Client: The target is a PilZ domain-containing protein from Sphingomonas, or possibly one domain of it: MPDQAMAIQETRSEPRDEVMHRTRATDGEGNGVKLVLVNVSPSGLMARCDRDPVAGDLLRVVLPIIGEVVAQVRWSLGGRIGCSFDSTIPLKAYYGMLTAMLRNS

The starting design is an 83-residue minibinder: QRRPRLFSVEARLDRMLSHAEEAERLARGNRRFRRELRRQRRRLLRLRRAGRTDEALEVGFRILDLIDRNDPGFAALVRAAAQ

This is the structural model for those sequences.
């Protein structure tokens, strides 16, 4: 049973868009963090992460079109993290971001 | 060439139209804004029917821009309602 997937869905009512997008973030100490975004929404993301942040940590994540956004780690489990953005991404920018992330298919 | 629904231009246009319809409904007290949304939505539909998909997508992004500019809290409400 994929308990990890169920836990993620229990904390969200907002639909998520599946992606496969490599990017970078910077933690609160200035250290680089490698991310592979696996889903996004206007208010958050889920990613594979090469570090083990804890809930409450802040990351400055680079997103296409939008640039750098502040995301707070909500959970970290099994090499994956779930984050909420500091502020909701406006719709125009969000769809532009999605288009950039999904273009190379 | 088939992709998940969100990848396709048609799926994106559908979601943009859904945002426009909900924004129009929620903006009862803003006649100018509603009229402009209605105009752009009709334009998008005409272009789509004519097979002018890139132009329709441009109009779709203009619609999203209009929603965002009207009220940031409004845009969030529109996203939730379109669920």
């Amino acid at each position: 049973m994929p308990d990890q997937a169920m836990a993620i869905q229990e904390t969200r009512s907002e639909p998520r868009d599946e992606v496969m997008h490599r990017t970078r973030a910077t933690d609160g100490e200035g250290n680089g963090v490698k991310l592979v975004l696996v889903n996004v929404s206007p208010s958050g993301l889920m990613a594979r992460c090469d570090r083990d942040p804890v809930a409450g940590d802040l990351l400055r994540v680079v997103l296409p079109i939008i640039g750098e956004v502040v995301a707070q780690v909500r959970w970290s489990l099994g090499g994956r993290i779930g984050c909420s953005f500091d502020s909701t991404i406006p719709l125009k920018a969000y769809y532009g971001m999605l288009t950039a992330m999904l273009r190379n298919s | 060439q088939r992709r998940p629904r969100l990848f396709s231009v048609e799926a994106r246009l559908d979601r943009m139209l859904s945002h426009a319809e909900e924004a129009e409904r929620l903006a009862r007290g803003n006649r100018r804004f509603r009229r402009e949304l209605r105009r752009q939505r009709r334009r998008l539909l005409r272009l789509r029917r004519a097979g002018r998909t890139d132009e329709a997508l441009e109009v779709g992004f203009r619609i999203l821009d209009l929603i965002d500019r009207n009220d940031p809290g409004f845009a969030a409400l529109v996203r939730a309602a379109a669920q």

Where do they meet?

Consultant: The site centres on a helical stretch of the target that includes L91, K92, Y95, L98, T99 and L102. Target loops around P15 to V19, P42 and P90 flank it. All structures and outcomes here are computed predictions, untested by experiment.

Client: With the starting design as the parent sequence, what do the binder mutations R15W, H19W and L64E do? R15 forms a salt bridge with target D17, R15 and H19 hydrogen-bond to target Y95, and L64 lies against target L91, K92 and Y95.

Consultant: Predicted affinity falls sharply, and no reliable binding mode emerges. Lost polar contacts, added bulk or a charge beside nonpolar groups could each contribute.

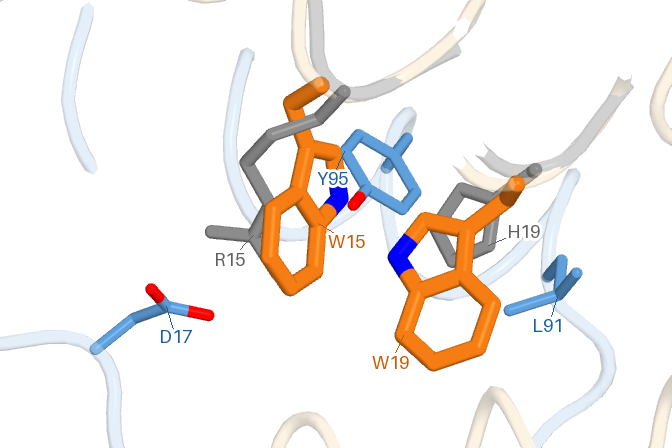
R15W and H19W overlaid on the parent's pose near target D17, L91 and Y95, with old side chains gray, new ones orange and target residues blue. The close-ups each come from a single predicted structure, whose polar contacts are dashed; some don't hold up in repeat predictions, and the text doesn't count them.

Client: What about M16V alone? That first-helix methionine rests on target Y95.

Consultant: It is a large predicted loss, leaving the binder's placement uncertain. Valine may be too short to fill this space.

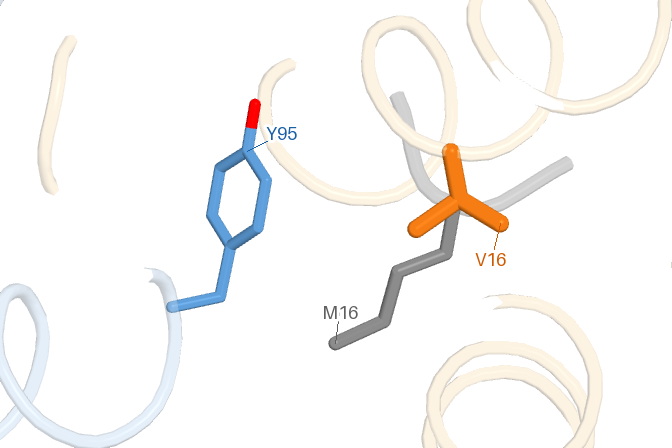
M16V beside target Y95.

Client: And R3S, H19T and F61L? R3 has no lasting contact, H19 touches target L91 and Y95, and F61 covers target Y95 and G96.

Consultant: This mutant is a much poorer predicted binder, with no dependable pose. Two rings around target Y95 disappear together, which plausibly leaves it poorly enclosed.

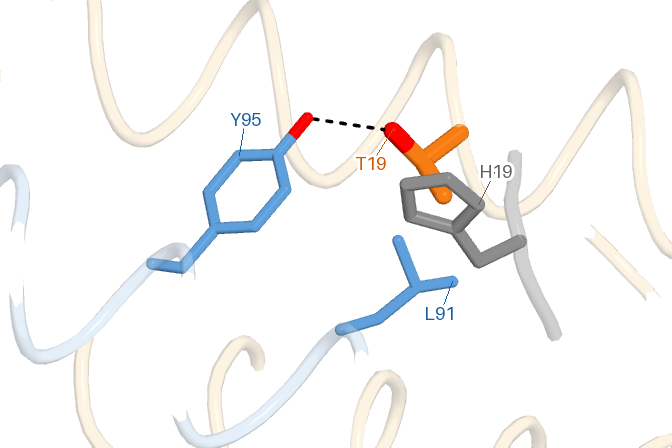
H19T near target L91 and Y95.

Client: How do L6N, F7I and D68L fare? Loop residues L6 and F7 touch target L98 and L102, respectively. D68, in the third helix, hydrogen-bonds to the backbone of target L91 and K92.

Consultant: They are computed to be strongly unfavorable, and no clear complex forms. Aspartate suits the exposed backbone NH groups at a helix's start, whereas a leucine side chain cannot accept their hydrogen bonds. The loop mutations may also matter.

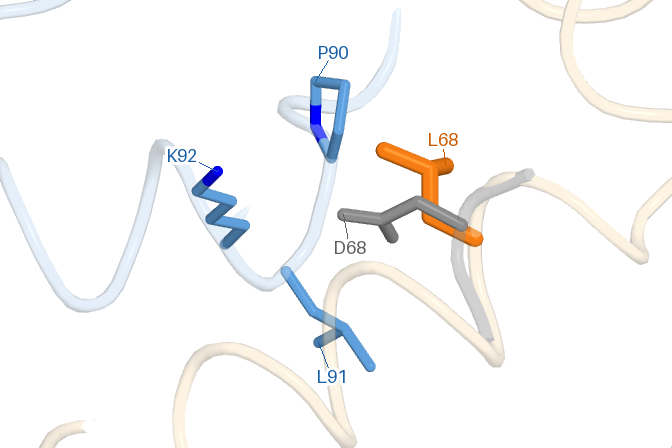
D68L overlaid on the parent's pose near target P90, L91 and K92.

Client: What if M16, the residue on target Y95, is changed by M16I?

Consultant: Predicted affinity is about unchanged, so the parent sequence stays. Isoleucine makes no persistent target contact, so contacts don't explain why it is tolerated when valine is not.

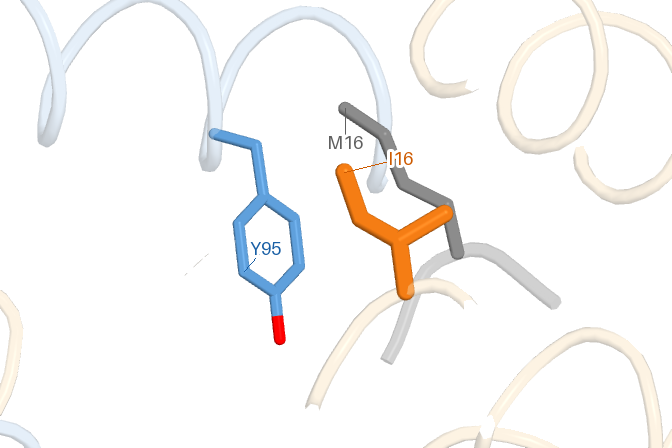
M16I beside target Y95.

Client: What about L64M, D65E and D68L? All three original residues contact the target around K92.

Consultant: That is a heavy predicted loss, without a trustworthy pose. The first two mutations are conservative, so suspicion falls on D68's backbone hydrogen bonds, though D68L is not isolated.

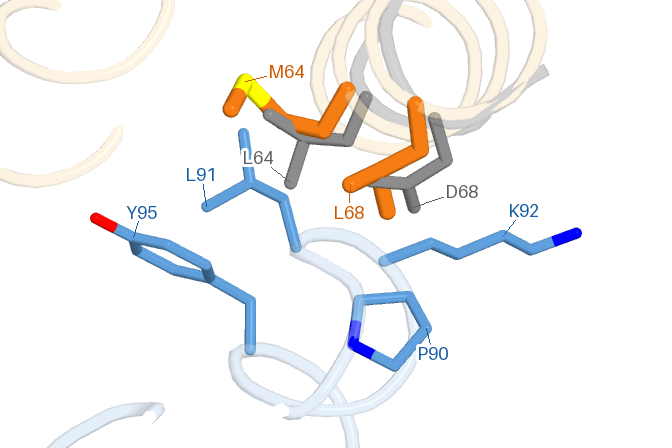
D68L and L64M overlaid on the parent's pose near target P90, L91, K92 and Y95.

Client: And L6R, replacing the leucine on target L98?

Consultant: Predicted affinity rises, and this becomes the parent sequence. R6 has no stable target contact, but the binder shifts and its F7 gains target Y95 and L98. The benefit probably comes from that rearrangement.

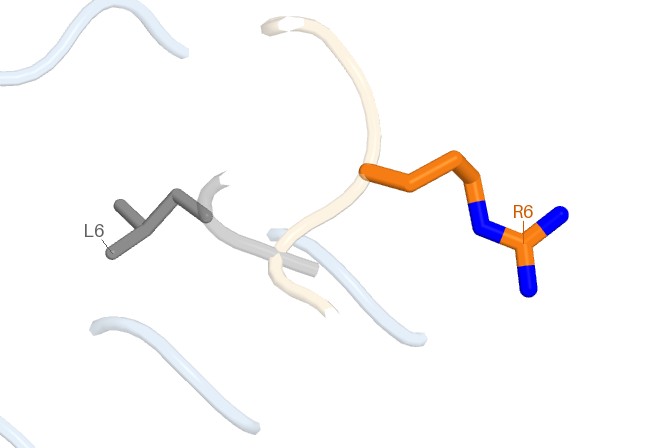
L6R, with the old binder overlaid on the new pose and no target residue close enough to draw.

Client: What do D68N, A75I and A80K do? D68 holds the target's backbone, while the two fourth-helix alanines make no regular contact.

Consultant: The mutant is a far poorer predicted binder, with no convincing placement. Asparagine keeps aspartate's shape but lacks the charge that suits a helix's start. The larger replacements for alanine could also be responsible.

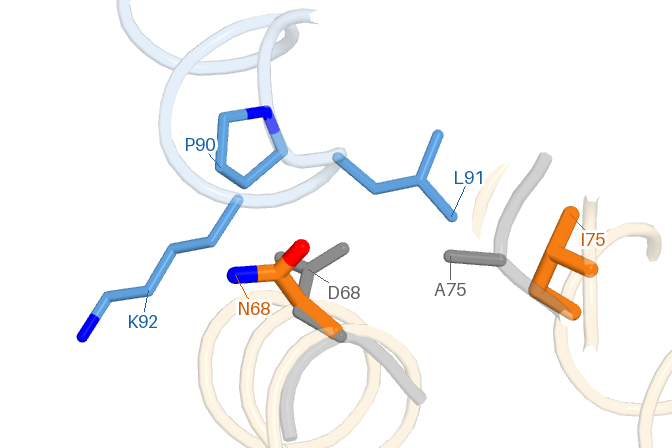
D68N and A75I overlaid on the parent's pose near target P90, L91 and K92.

Client: How about F7L? The phenylalanine now touches target Y95, L98 and L102.

Consultant: It is computed to be unfavorable. L7 only grazes target D17, L98 and L102, although binder R6 picks up L102. In this setting, leucine seems to cover the patch less well.

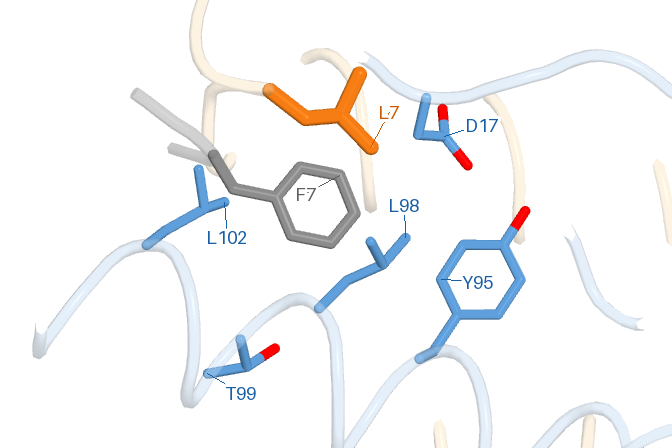
F7L near target D17, Y95, L98 and L102.

Client: And F7L together with Q1N and R12I? Q1 has no consistent contact, and binder R12 hydrogen-bonds to target T99.

Consultant: This is a large predicted gain, and all three enter the parent sequence. The pose shifts, with I12 against target L98 and T99 and L7 against target L98 and L102. Binder P4 and R5 reach target loops, while R15 loses its hydrogen bond to target Y95. Isoleucine may complete a nonpolar cluster that suits L7, but its share is not isolated. A mutation's effect evidently can depend on its companions.

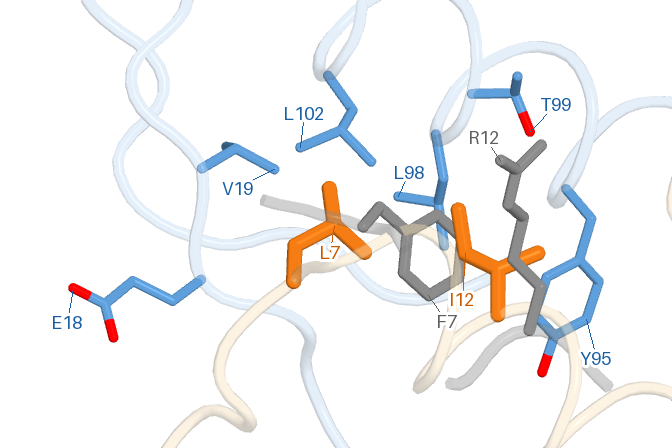
F7L and R12I near target V19, Y95, L98, T99 and L102.

Client: What about V9Y, L64G and A80D? V9 touches target L102, L64 meets target L91, K92 and Y95, and A80 makes no sustained contact.

Consultant: The result is a better predicted binder and the new parent sequence. Y9 keeps target L102 and hydrogen-bonds to target R103, while G64 hardly touches anything. The binder moves, losing the P4 and R5 contacts, but its R15 engages target R16 and D17 and its M16 meets target Y95. Removing the leucine may let the helices settle differently.

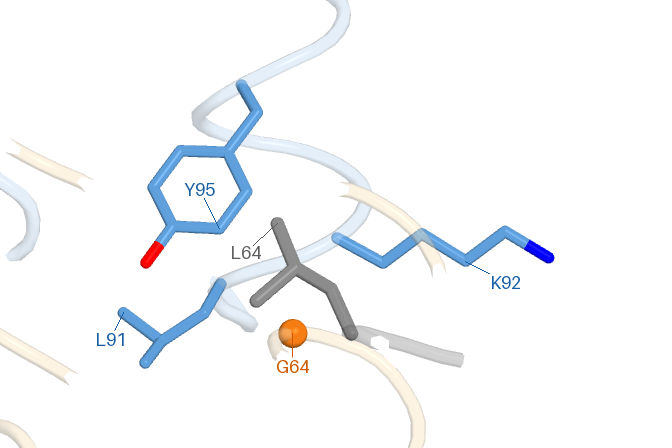
L64G near target L91, K92 and Y95.

Client: And R2Y, I67G and D68G? R2 has no fixed contact, I67 leans on target L91, and D68 still binds the adjoining target backbone.

Consultant: Predicted affinity falls steeply. None of the new residues holds the target, and in the shifted pose binder A75 leaves target T88. Two glycines remove both packing and hydrogen bonds, and may loosen the helix.

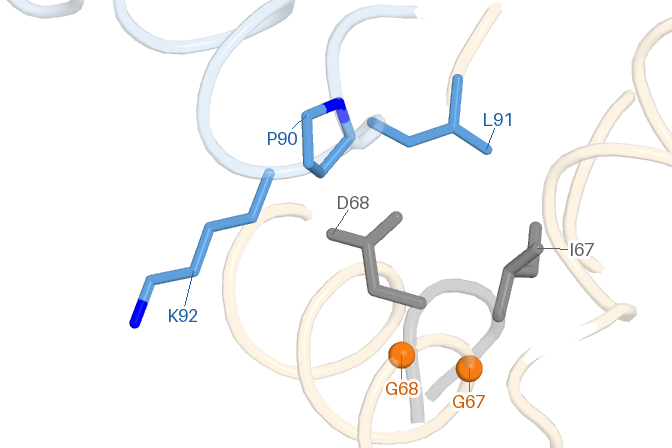
D68G and I67G near target P90, L91 and K92.

Client: How do R5W, D68V and F74Y fare? R5 now has no lasting partner, D68 bonds to the target's backbone, and F74 touches target L91.

Consultant: They bring a predicted loss. The pose changes, W5 reaches target V19, M20, L102 and S105, and Y74 keeps L91, but V68 retains only target P90. The added packing apparently cannot make up for the missing hydrogen bonds.

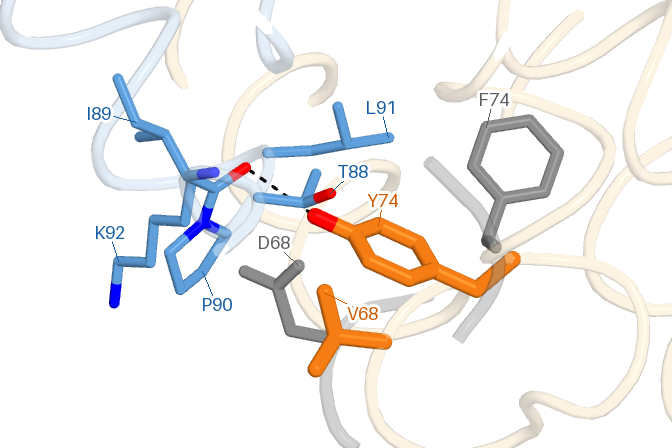
D68V and F74Y near target P90, L91 and K92.

Client: What about R5H, L7I and D65S? R5 is unengaged, L7 sits among target V19, L98, M101 and L102, and D65 touches target K92.

Consultant: The computed effect is neutral, so they are not kept. I7 preserves that packing, H5 and the I7 backbone hydrogen-bond to target E18, and S65 just brushes target K92. Gains and losses may cancel.

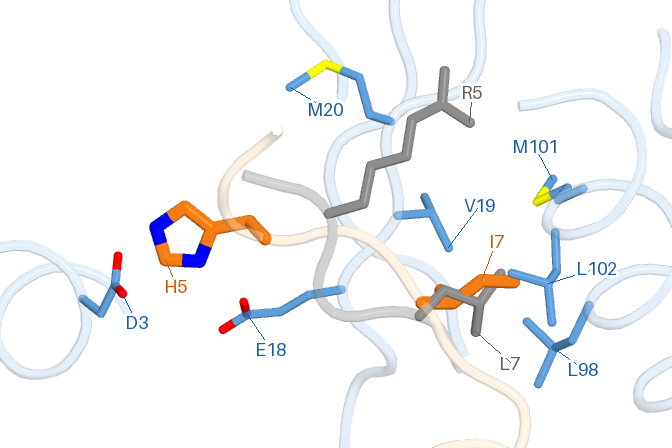
L7I and R5H near target E18, V19, L98, M101 and L102.

Client: And Y9E? The tyrosine contacts target L102 and hydrogen-bonds to target R103.

Consultant: Predicted affinity hardly moves. E9 only skims target L102 and forms no salt bridge with R103, suggesting that the tyrosine's contacts contribute little.

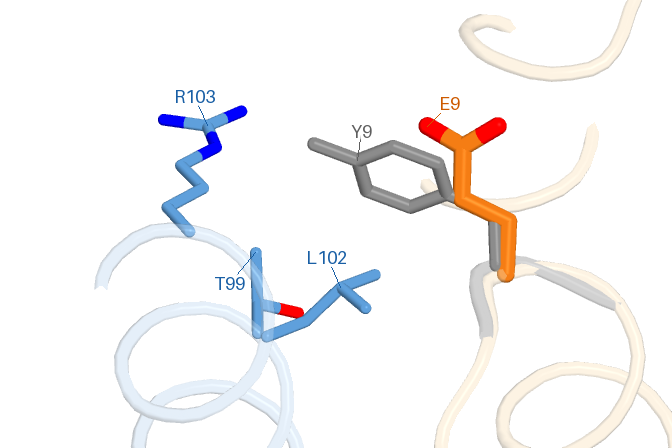
Y9E near target T99, L102 and R103.

Client: What does Y9I do in place of that same tyrosine?

Consultant: It makes no real predicted difference, and Y9 stays. Isoleucine keeps target L102 without the hydrogen bond. This position appears permissive, so V9Y may not explain the earlier gain.

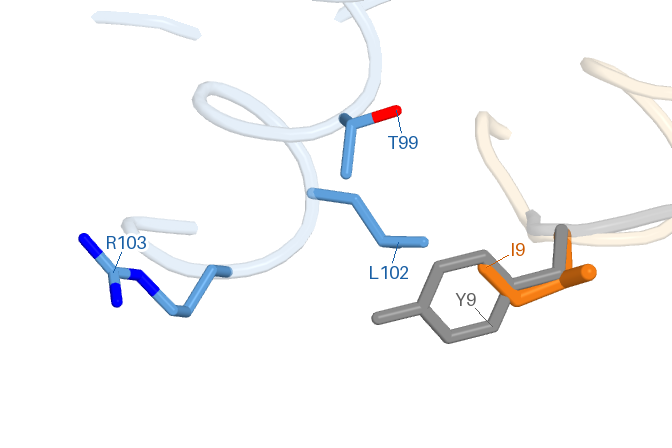
Y9I near target T99, L102 and R103.

Client: How about L7F, I12M and Q83A? L7 and I12 share target L98, while Q83 scarcely touches target S13.

Consultant: This mutant is a poorer predicted binder. F7 adds target D17 but loses M101, M12 adds target Y95, and A83 grazes target R12. The leucine and isoleucine pair may simply fit better, though the contacts don't settle it.

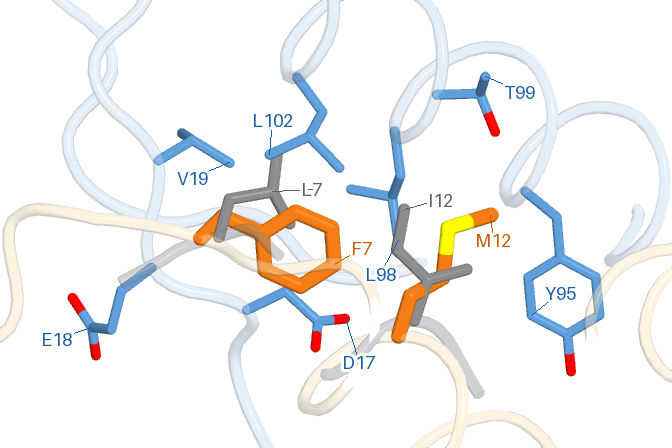
L7F and I12M near target D17, V19, Y95, L98 and L102.

Client: And M16Y, H19Y and R79M? M16 and H19 both meet target Y95, H19 with a hydrogen bond, and R79 touches target S43.

Consultant: They are computed to be highly unfavorable. Y16 hydrogen-bonds to the target backbone at L91 and Y95, and M79 reaches target P42, T88 and L91, but Y19 loses Y95. The binder shifts, and its R15, F61 and F74 each lose a contact. The bulky tyrosines probably displace the original arrangement.

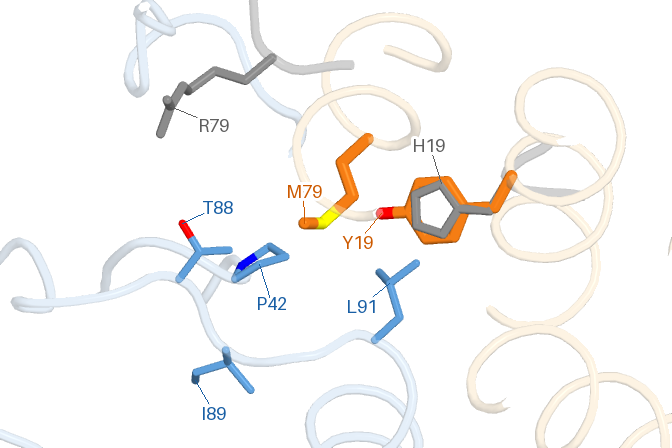
R79M and H19Y near target P42, T88 and L91, with the old binder overlaid on the new pose.

Client: What about R5L, G64Q and A81L? Only G64 touches the target, and only faintly, at L91, K92 and Y95.

Consultant: Predicted affinity falls a long way. Q64 presses against all three, the leucines find no steady partner, and binder R15 trades its hydrogen bond to target R16 for one to Y95. A polar side chain may fit poorly here, though the leucines cannot be excluded.

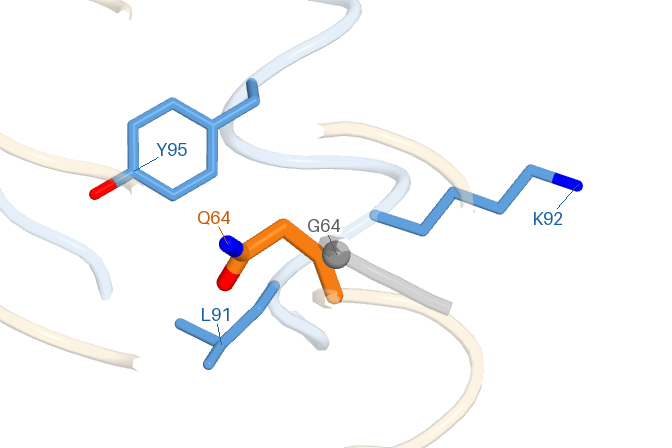
G64Q near target L91, K92 and Y95.

Client: Which design is best overall?

Consultant: The one carrying Q1N, L6R, F7L, V9Y, R12I, L64G and A80D. It is a far better predicted binder than the start, with a confidently modelled interface: NRRPRRLSYEAILDRMLSHAEEAERLARGNRRFRRELRRQRRRLLRLRRAGRTDEALEVGFRIGDLIDRNDPGFAALVRDAAQ

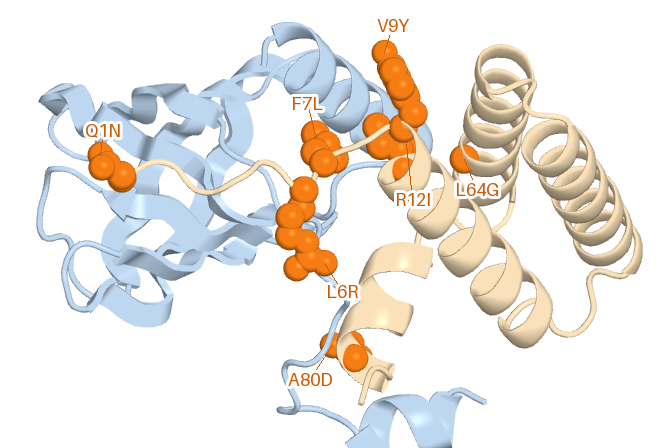
The final complex, with the target pale blue, the binder pale orange and side chains that differ from the start as orange spheres.

Client: So what does this target want from a binder?

Consultant: The predictions favor aliphatic side chains at binder positions 7 and 12, together covering target V19, L98, M101 and L102. They favor H19 and F61 around target Y95, with methionine or isoleucine at 16, and R15 pairing with target D17. At the start of the target helix, they favor D68 accepting backbone hydrogen bonds, with nonpolar I67 and F74 against target L91. Arginine beats leucine at 6, glycine is accommodated at 64, and position 9 is flexible.

Avoid valine at 16, and be wary of replacing D68 or H19 or putting long polar side chains at 64. Every mutant doing so is a predicted loss, although those at 19, 64 and 68 always carry other mutations too.